# Fitting a minibinder to a gamma carbonic anhydrase family protein

The starting design is a 66-residue minibinder that lays two strands along its target, a gamma carbonic anhydrase family protein from Alphaproteobacteria. All structures and binding effects here are computed, not measured in a laboratory.

Target sequence: MIHIGWNDPTIIGDYCTVGHRAVLHGCTLEPGCLIGIGATIMERCVIGHGSIVAAHSFLPAGTIIPSNSLVMGTPGRVTRVLDKLHGNIIDALLYRENARAYATGNHRVWEIAEMALLAEEAEAILAREHRQWIERGIRGSYSTDEE

Starting binder sequence: EITIDAPDGSYILRIENADGKKSEAIIGKYAVVNVSLPSPDDRAYLYDKDGKLLLESDSDFTLVLN

Predicted starting complex, target first:
């Protein structure tokens, strides 16, 4: 469920995946985040790029999560640093391909070549855009891949 | 289950309840959003960046943006 209370609209960044029954209440998701099933993210929360909010987590209003973080619990806390941004982008692209296969009636057998193409597409996306995400991040609290 | 091909990026998802109260989200390119409507009387509307209505739904759906 996506819900904007009486505050600003929810912002869902590029390549994000939002799980079923997640409640987003006027938060900002930077690119490449994964929001687990049934997670609740209250107003003015900001989720840094490449982060994962675990299923059924609750993030109180105003929670700021650094990039590449695993957030779990009630209340949500960073439990570790992740290296899942590339994988999160691949997941979004795979979801796209599954939707296309269903819409056309094709029953695809996943081949190594097809997965390699999605991985290459995700790498190209990162080559073009990742620096911008780092530069526009909430606090610059995440590492750059060029420093 | 519903795929919208929109290479230019941002979309507006609006959810309205029976009383006309609105919730809005701005959704980026290649996002995957599983939209759940909490009440049978709720409606979801998807607009492109220019305000053109692309989708209207009275039930849950998976939004996959291209």
């Amino acid at each position: 469920m996506i819900h904007i209370g009486w505050n600003d609209p929810t912002i869902i960044g590029d390549y994000c995946t939002v799980g079923h029954r997640a409640v987003l209440h006027g938060c900002t998701l930077e690119p490449g985040c994964l929001i687990g099933i049934g997670a609740t993210i209250m107003e003015r929360c900001v989720i840094g790029h490449g982060s994962i909010v675990a299923a059924h987590s609750f993030l109180p209003a105003g929670t700021i999560i650094p990039s590449n973080s695993l957030v779990m619990g009630t209340p949500g806390r960073v439990t570790r640093v992740l290296d899942k941004l590339h994988g999160n982008i691949i997941d979004a692209l795979l979801y796209r391909e599954n939707a296309r296969a269903y819409a056309t009636g094709n029953h695809r057998v996943w081949e190594i070549a097809e997965m390699a193409l999605l991985a290459e597409e995700a790498e190209a996306i990162l080559a073009r855009e990742h620096r911008q995400w780092i530069e526009r991040g909430i606090r610059g609290s995440y590492s750059t891949d060029e420093e | 289950e519903i795929t919208i091909d929109a290479p230019d990026g941002s979309y507006i998802l609006r959810i309205e309840n029976a009383d006309g109260k609105k919730s809005e989200a701005i959704i980026g390119k290649y996002a995957v959003v599983n939209v759940s409507l909490p009440s049978p009387d709720d409606r979801a509307y998807l607009y492109d960046k220019d305000g053109k209505l692309l989708l209207e739904s009275d039930s849950d759906f998976t939004l996959v943006l291209n």

The binder's third strand forms backbone hydrogen bonds with target T10 and I12, and its fourth does so with target C16 and V18. In the loop between them, binder K29 forms a salt bridge with target E129. Binder T62, V64 and N66, on the seventh strand, rest against the target helix bearing Y95, R96, A99 and R100.

Each variant is made from the running best, initially this design, and compared with it.

## The paired strands

What happens with I27→V and D58→N? Predicted binding is improved, and both substitutions are carried forward. Valine, a carbon smaller but still well suited to a strand, packs on target I12 as isoleucine did. Loop position 58 sheds a negative charge and has no steady target contact either way, while binder S23 loses its contact with target H3. These contacts do not explain the gain, and neither substitution can be credited alone.

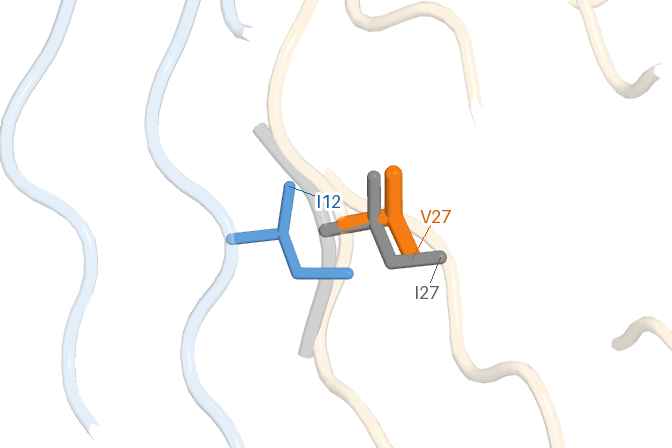
I27→V beside target I12, with the old side chain gray, the new one orange and target residues blue. The close-ups each come from a single predicted structure, whose polar contacts are dashed; only those that persist from model to model count as bonds in the text.

How does V32→F fare on the fourth strand? It is expected to reduce affinity. Valine fits against target T17, A92 and Y95, where a target loop meets the helix. Phenylalanine keeps the backbone bonds to C16 and V18 and still touches T17 and Y95, but loses A92. The ring probably fits this space less well than a compact, branched side chain.

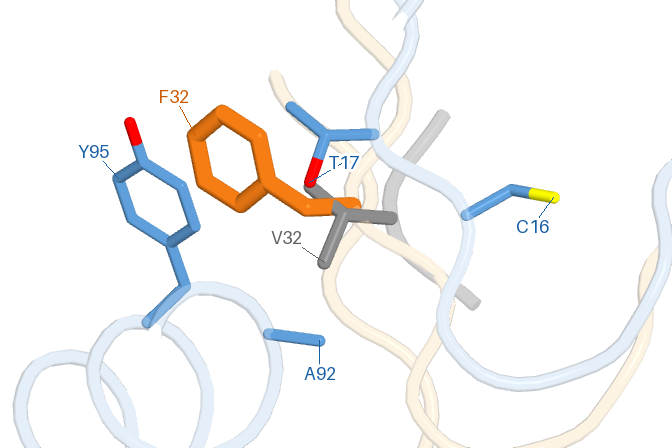
V32→F with target C16, T17, A92 and Y95.

What about N34→T, further along that strand? This variant is expected to be a weaker binder. The asparagine side chain hydrogen-bonds to target H20 and to the backbone of V18. Threonine preserves the V18 bonds and still touches H20, but loses the H20 hydrogen bond and the packing on G19. The longer amide may be better placed to serve this polar site.

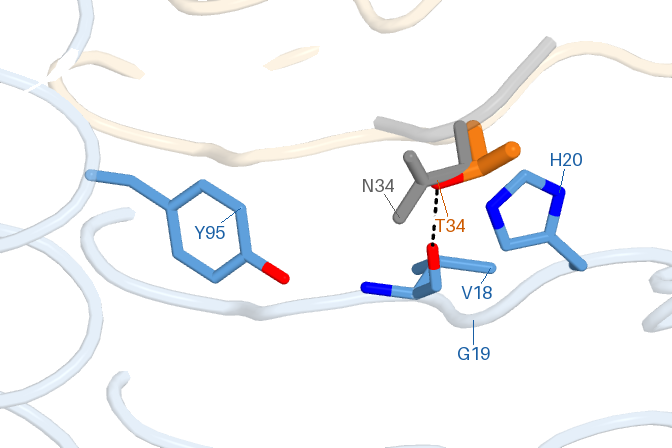
N34→T with target V18, G19, H20 and Y95.

On the third strand, what do A25→L and I26→V do together? The pair is predicted to be deleterious. Leucine touches target T10 as alanine did, and valine retains the packing on I11 and the backbone bonds to T10 and I12. Across the hairpin, however, binder V33 loses target I12. Redistributing bulk may disturb the fit of both strands, though either substitution could be responsible.

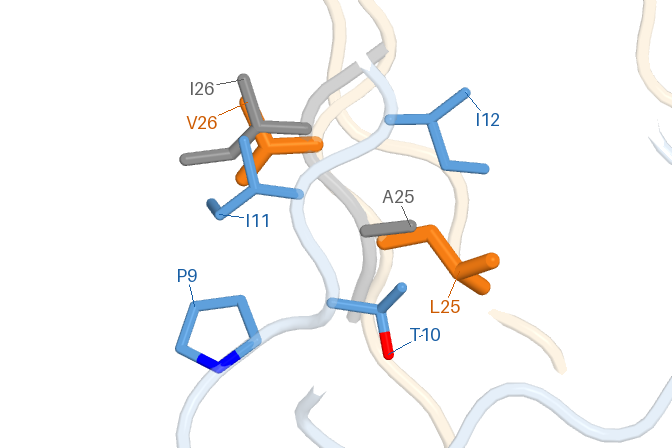
A25→L and I26→V with target P9, T10, I11 and I12.

## The loops and neighboring strands

Next, what is the effect of K22→G with K29→E? Predicted binding is reduced. Binder K22 only grazes target N7, and glycine makes no steady contact. Glutamate at 29 keeps the backbone bonds but gives up the E129 salt bridge and the packing on D14 and Y15, while bringing negative charge close to D14. Binder E24 also loses its backbone bond to T10, although S23 gains contact with target I4. Charge reversal in an acidic neighborhood is a plausible cause, but glycine could also loosen the third strand.

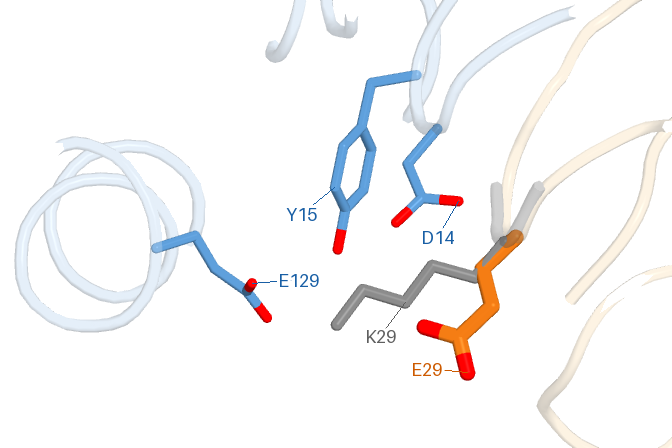
K29→E with target D14, Y15 and E129.

How does the design respond to V33→D and S36→W? It is far less likely to bind, by the model, and no reliable bound arrangement emerges. In the running best, binder V33 packs on target I12 and V18, while S36 hydrogen-bonds to the backbone of R21. Aspartate would put a charge against hydrophobic side chains, and tryptophan would replace a small hydroxyl-bearing residue with a bulky one. Their effects are not separated here.

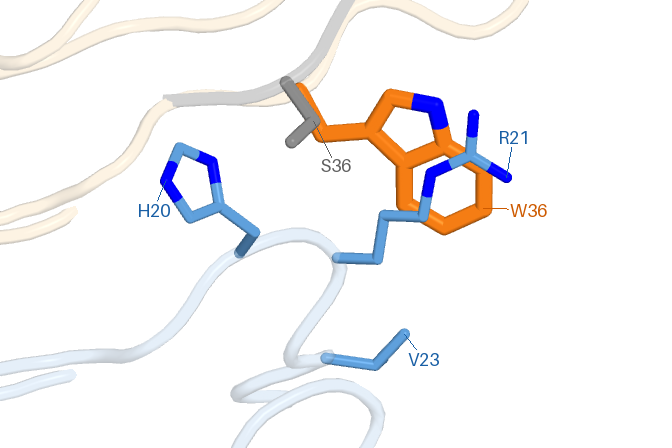
S36→W with target H20, R21 and V23.

Does combining E24→S with V64→I make a difference? Predicted binding is essentially unchanged, so the running best stays. Position 24 bonds to target T10 through its backbone, which serine can do just as well. On the seventh strand, valine at 64 touches target R96 and A99, whereas isoleucine touches Y95, perhaps an even trade along the helix.

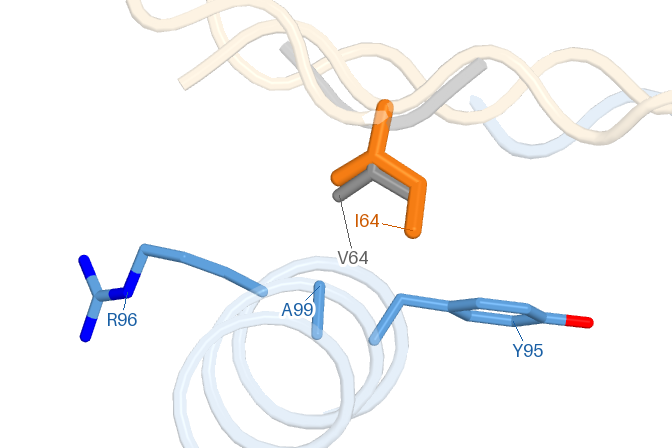
V64→I with target Y95, R96 and A99.

What follows from K29→A and N34→E? The pair is expected to reduce affinity sharply, and the model cannot place the binder with confidence. Alanine cannot make lysine's salt bridge to target E129. Glutamate lacks the amide hydrogen-bond donor that asparagine offers to the backbone of target V18. Removing polar links at two separate sites may be too costly, though their shares are unknown.

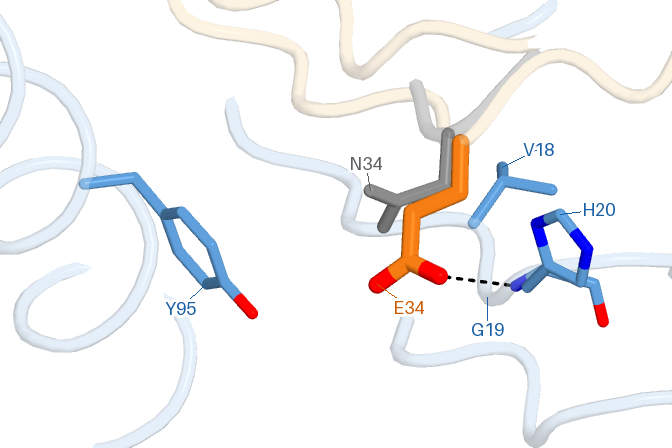
N34→E with target V18, G19, H20 and Y95.

And K21→S with S57→R, on the third and sixth strands? This variant is expected to be a stronger binder and becomes the running best. Neither position has a steady target contact before or after, so contacts leave the gain unexplained. The pair moves a positive charge within the binder, which might affect its fold or longer-range electrostatics.

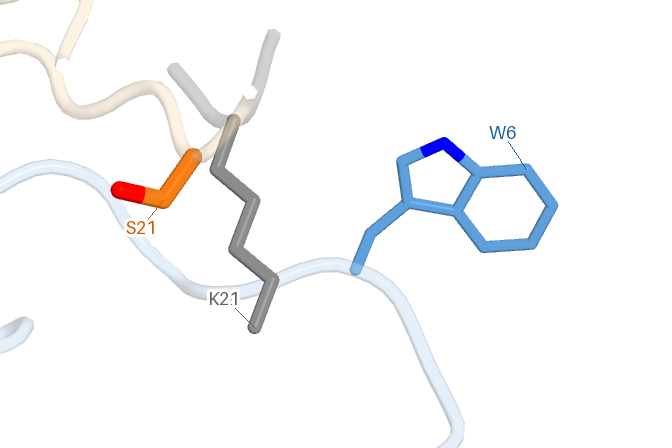
K21→S with target W6.

## The fourth strand and the target helix

What comes of V32→Y with S36→W? Predicted binding is reduced. Tyrosine, like phenylalanine earlier, retains target T17 and Y95 but loses A92. Tryptophan packs on target R21 in place of serine's hydrogen bond. Binder N34 gains contact with G19, but T62 loses its packing on Y95, and V64 and N66 lose theirs on R96. A ring at 32 may be nudging the seventh strand off the helix. Since this variant still docks with W36, aspartate at 33 looks the likelier culprit in the earlier pairing.

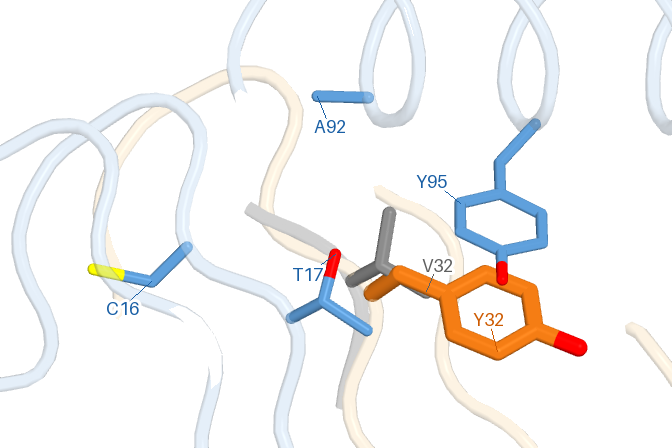
V32→Y with target C16, T17, A92 and Y95.

At the start of the fourth strand, what does Y30→R do? It is predicted to be neutral and is not kept. Tyrosine packs on target Y15 and R96. Arginine retains Y15 but puts positive charge near R96, while binder N34 gains contact with G19. That this costs nothing apparent suggests the tyrosine's contact with R96 contributes little.

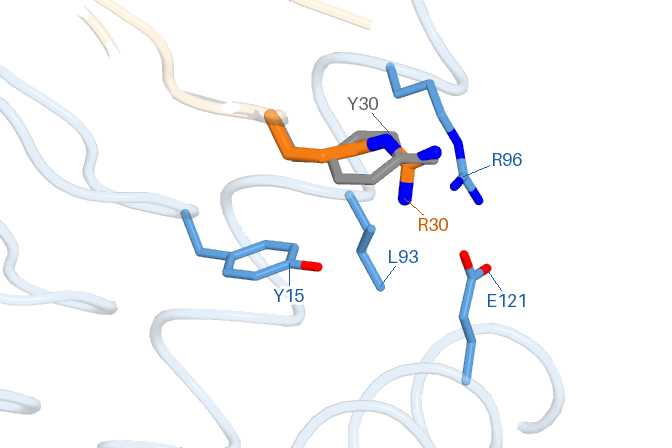
Y30→R with target Y15, L93, R96 and E121.

How about Y30→F together with V32→F? The variant is less likely to bind, by the model. Phenylalanine at 30 keeps both of tyrosine's partners, target Y15 and R96. Position 32 again loses A92, and binder T62 loses Y95. Because V32→F was unfavorable alone, it could account for this result with no penalty at 30.

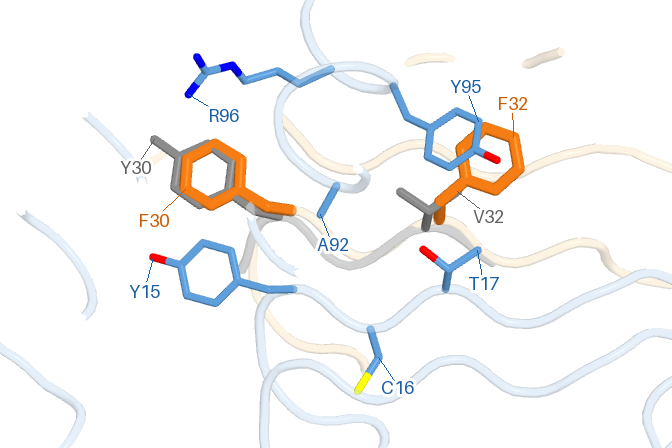
Y30→F and V32→F with target Y15, C16, T17, A92, Y95 and R96.

What if V32→Y is paired with S36→Y? This combination is predicted to be deleterious. Position 32 loses target A92, and position 36 trades its hydrogen bond for packing on R21. Binder T62 loses Y95, and V64 and N66 lose R96, although N66 gains packing on R100 and N34 on G19. Every aromatic residue tried at 32 has lost A92, suggesting a shared problem of shape. The separate effect of a ring at 36 remains uncertain.

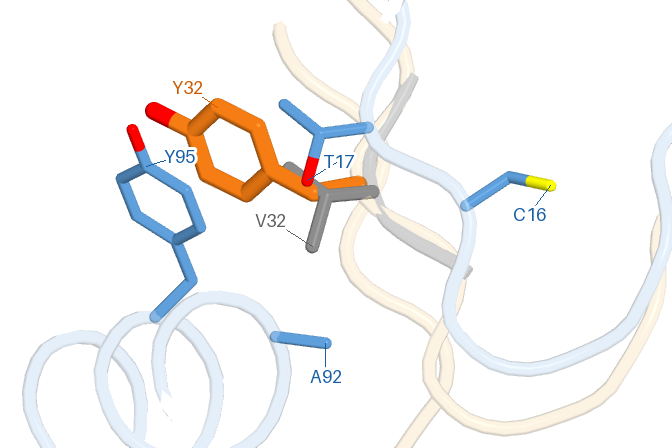
V32→Y with target C16, T17, A92 and Y95.

What do the adjacent substitutions Y30→E and A31→K produce? The result is expected to be a much weaker binder, with no dependable docking position. Glutamate replaces the ring that lay on target Y15 and R96. Binder A31 sits in light contact with target I12, G13, Y15 and C16, where a long, charged lysine may lack room. That is only an inference, since both positions change at once.

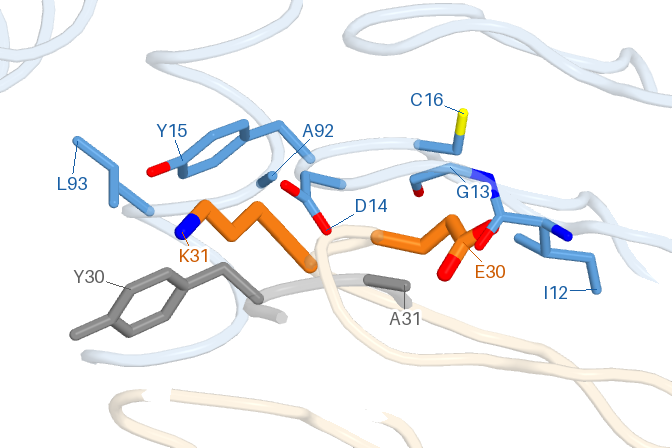
Y30→E and A31→K, laid onto the earlier design's pose, with target I12, G13, D14, Y15, C16, A92 and L93.

Returning to position 34, how does N34→L fare? It is expected to reduce affinity. Leucine packs on target G19 and Y95 as well as H20, and the bond between backbones survives, but the side-chain hydrogen bond to V18 is gone. Elsewhere, binder I26 loses target I11 and V33 loses I12, while A25 gains I12 and S36 bonds to H20. Taken with the threonine result, this suggests that asparagine's particular combination of reach and polarity matters more than added packing.

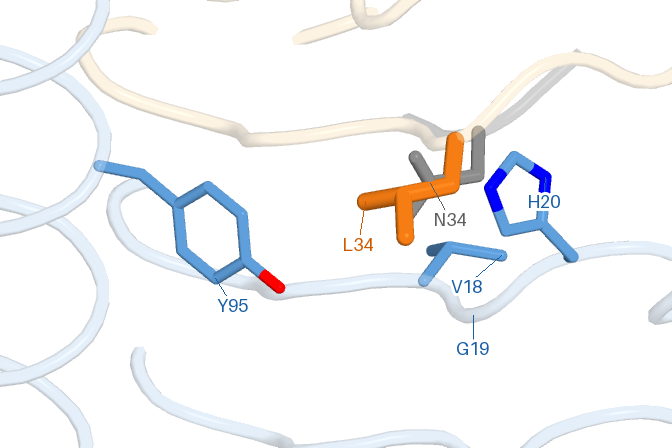
N34→L with target V18, G19, H20 and Y95.

What happens when Y30→G removes that side chain altogether? The substitution is expected to enhance affinity and is kept. The packing on target Y15 and R96 gives way to glancing contact with Y15, C16 and A92, and binder N66 also stops packing on R96. Lost contacts do not explain a gain. Glycine tolerates backbone angles that other residues disfavor, so it may ease the turn leading into the fourth strand.

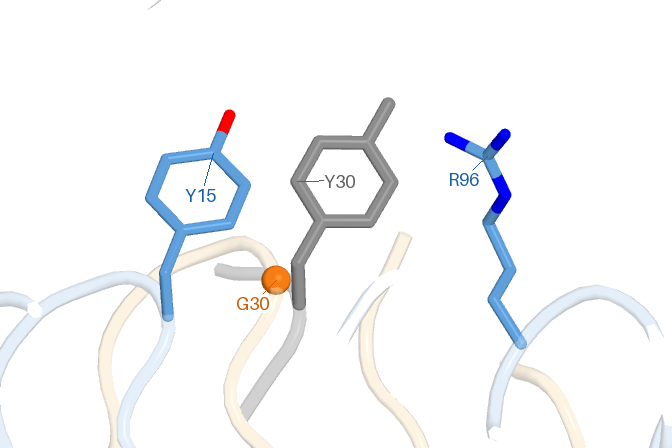
Y30→G with target Y15 and R96.

## The interface as a whole

The overall best design carries K21→S, I27→V, Y30→G, S57→R and D58→N. Its predicted binding is greatly improved over the start, and its interface is modelled with confidence.

Final binder sequence: EITIDAPDGSYILRIENADGSKSEAIVGKGAVVNVSLPSPDDRAYLYDKDGKLLLERNSDFTLVLN

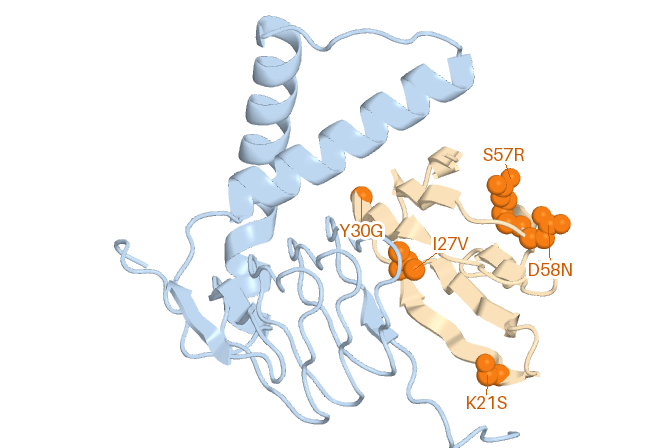
The final complex, with the target pale blue, the binder pale orange and side chains that differ from the start as orange spheres.

The predictions favor a binder whose backbone pairs with target T10 and I12 on one strand, and C16 and V18 on the next. Hydrophobic side chains at binder 26, 27 and 33 cover target I11, I12 and V18, while compact valine at 32 fits against T17, A92 and Y95. Binder T62, V64 and N66 add contacts along the helix.

For polar links, the predictions favor lysine at 29, near target D14 and E129, and asparagine at 34, beside V18 and H20. Glycine is preferred at 30. Alanine at 31 and serine at 36 are worth retaining, though their replacements were only tried in pairs.

The clearest things to avoid are an aromatic ring at 32 and threonine or leucine at 34. Paired substitutions also caution against losing the positive charge at 29 or placing a charge at 31 or 33.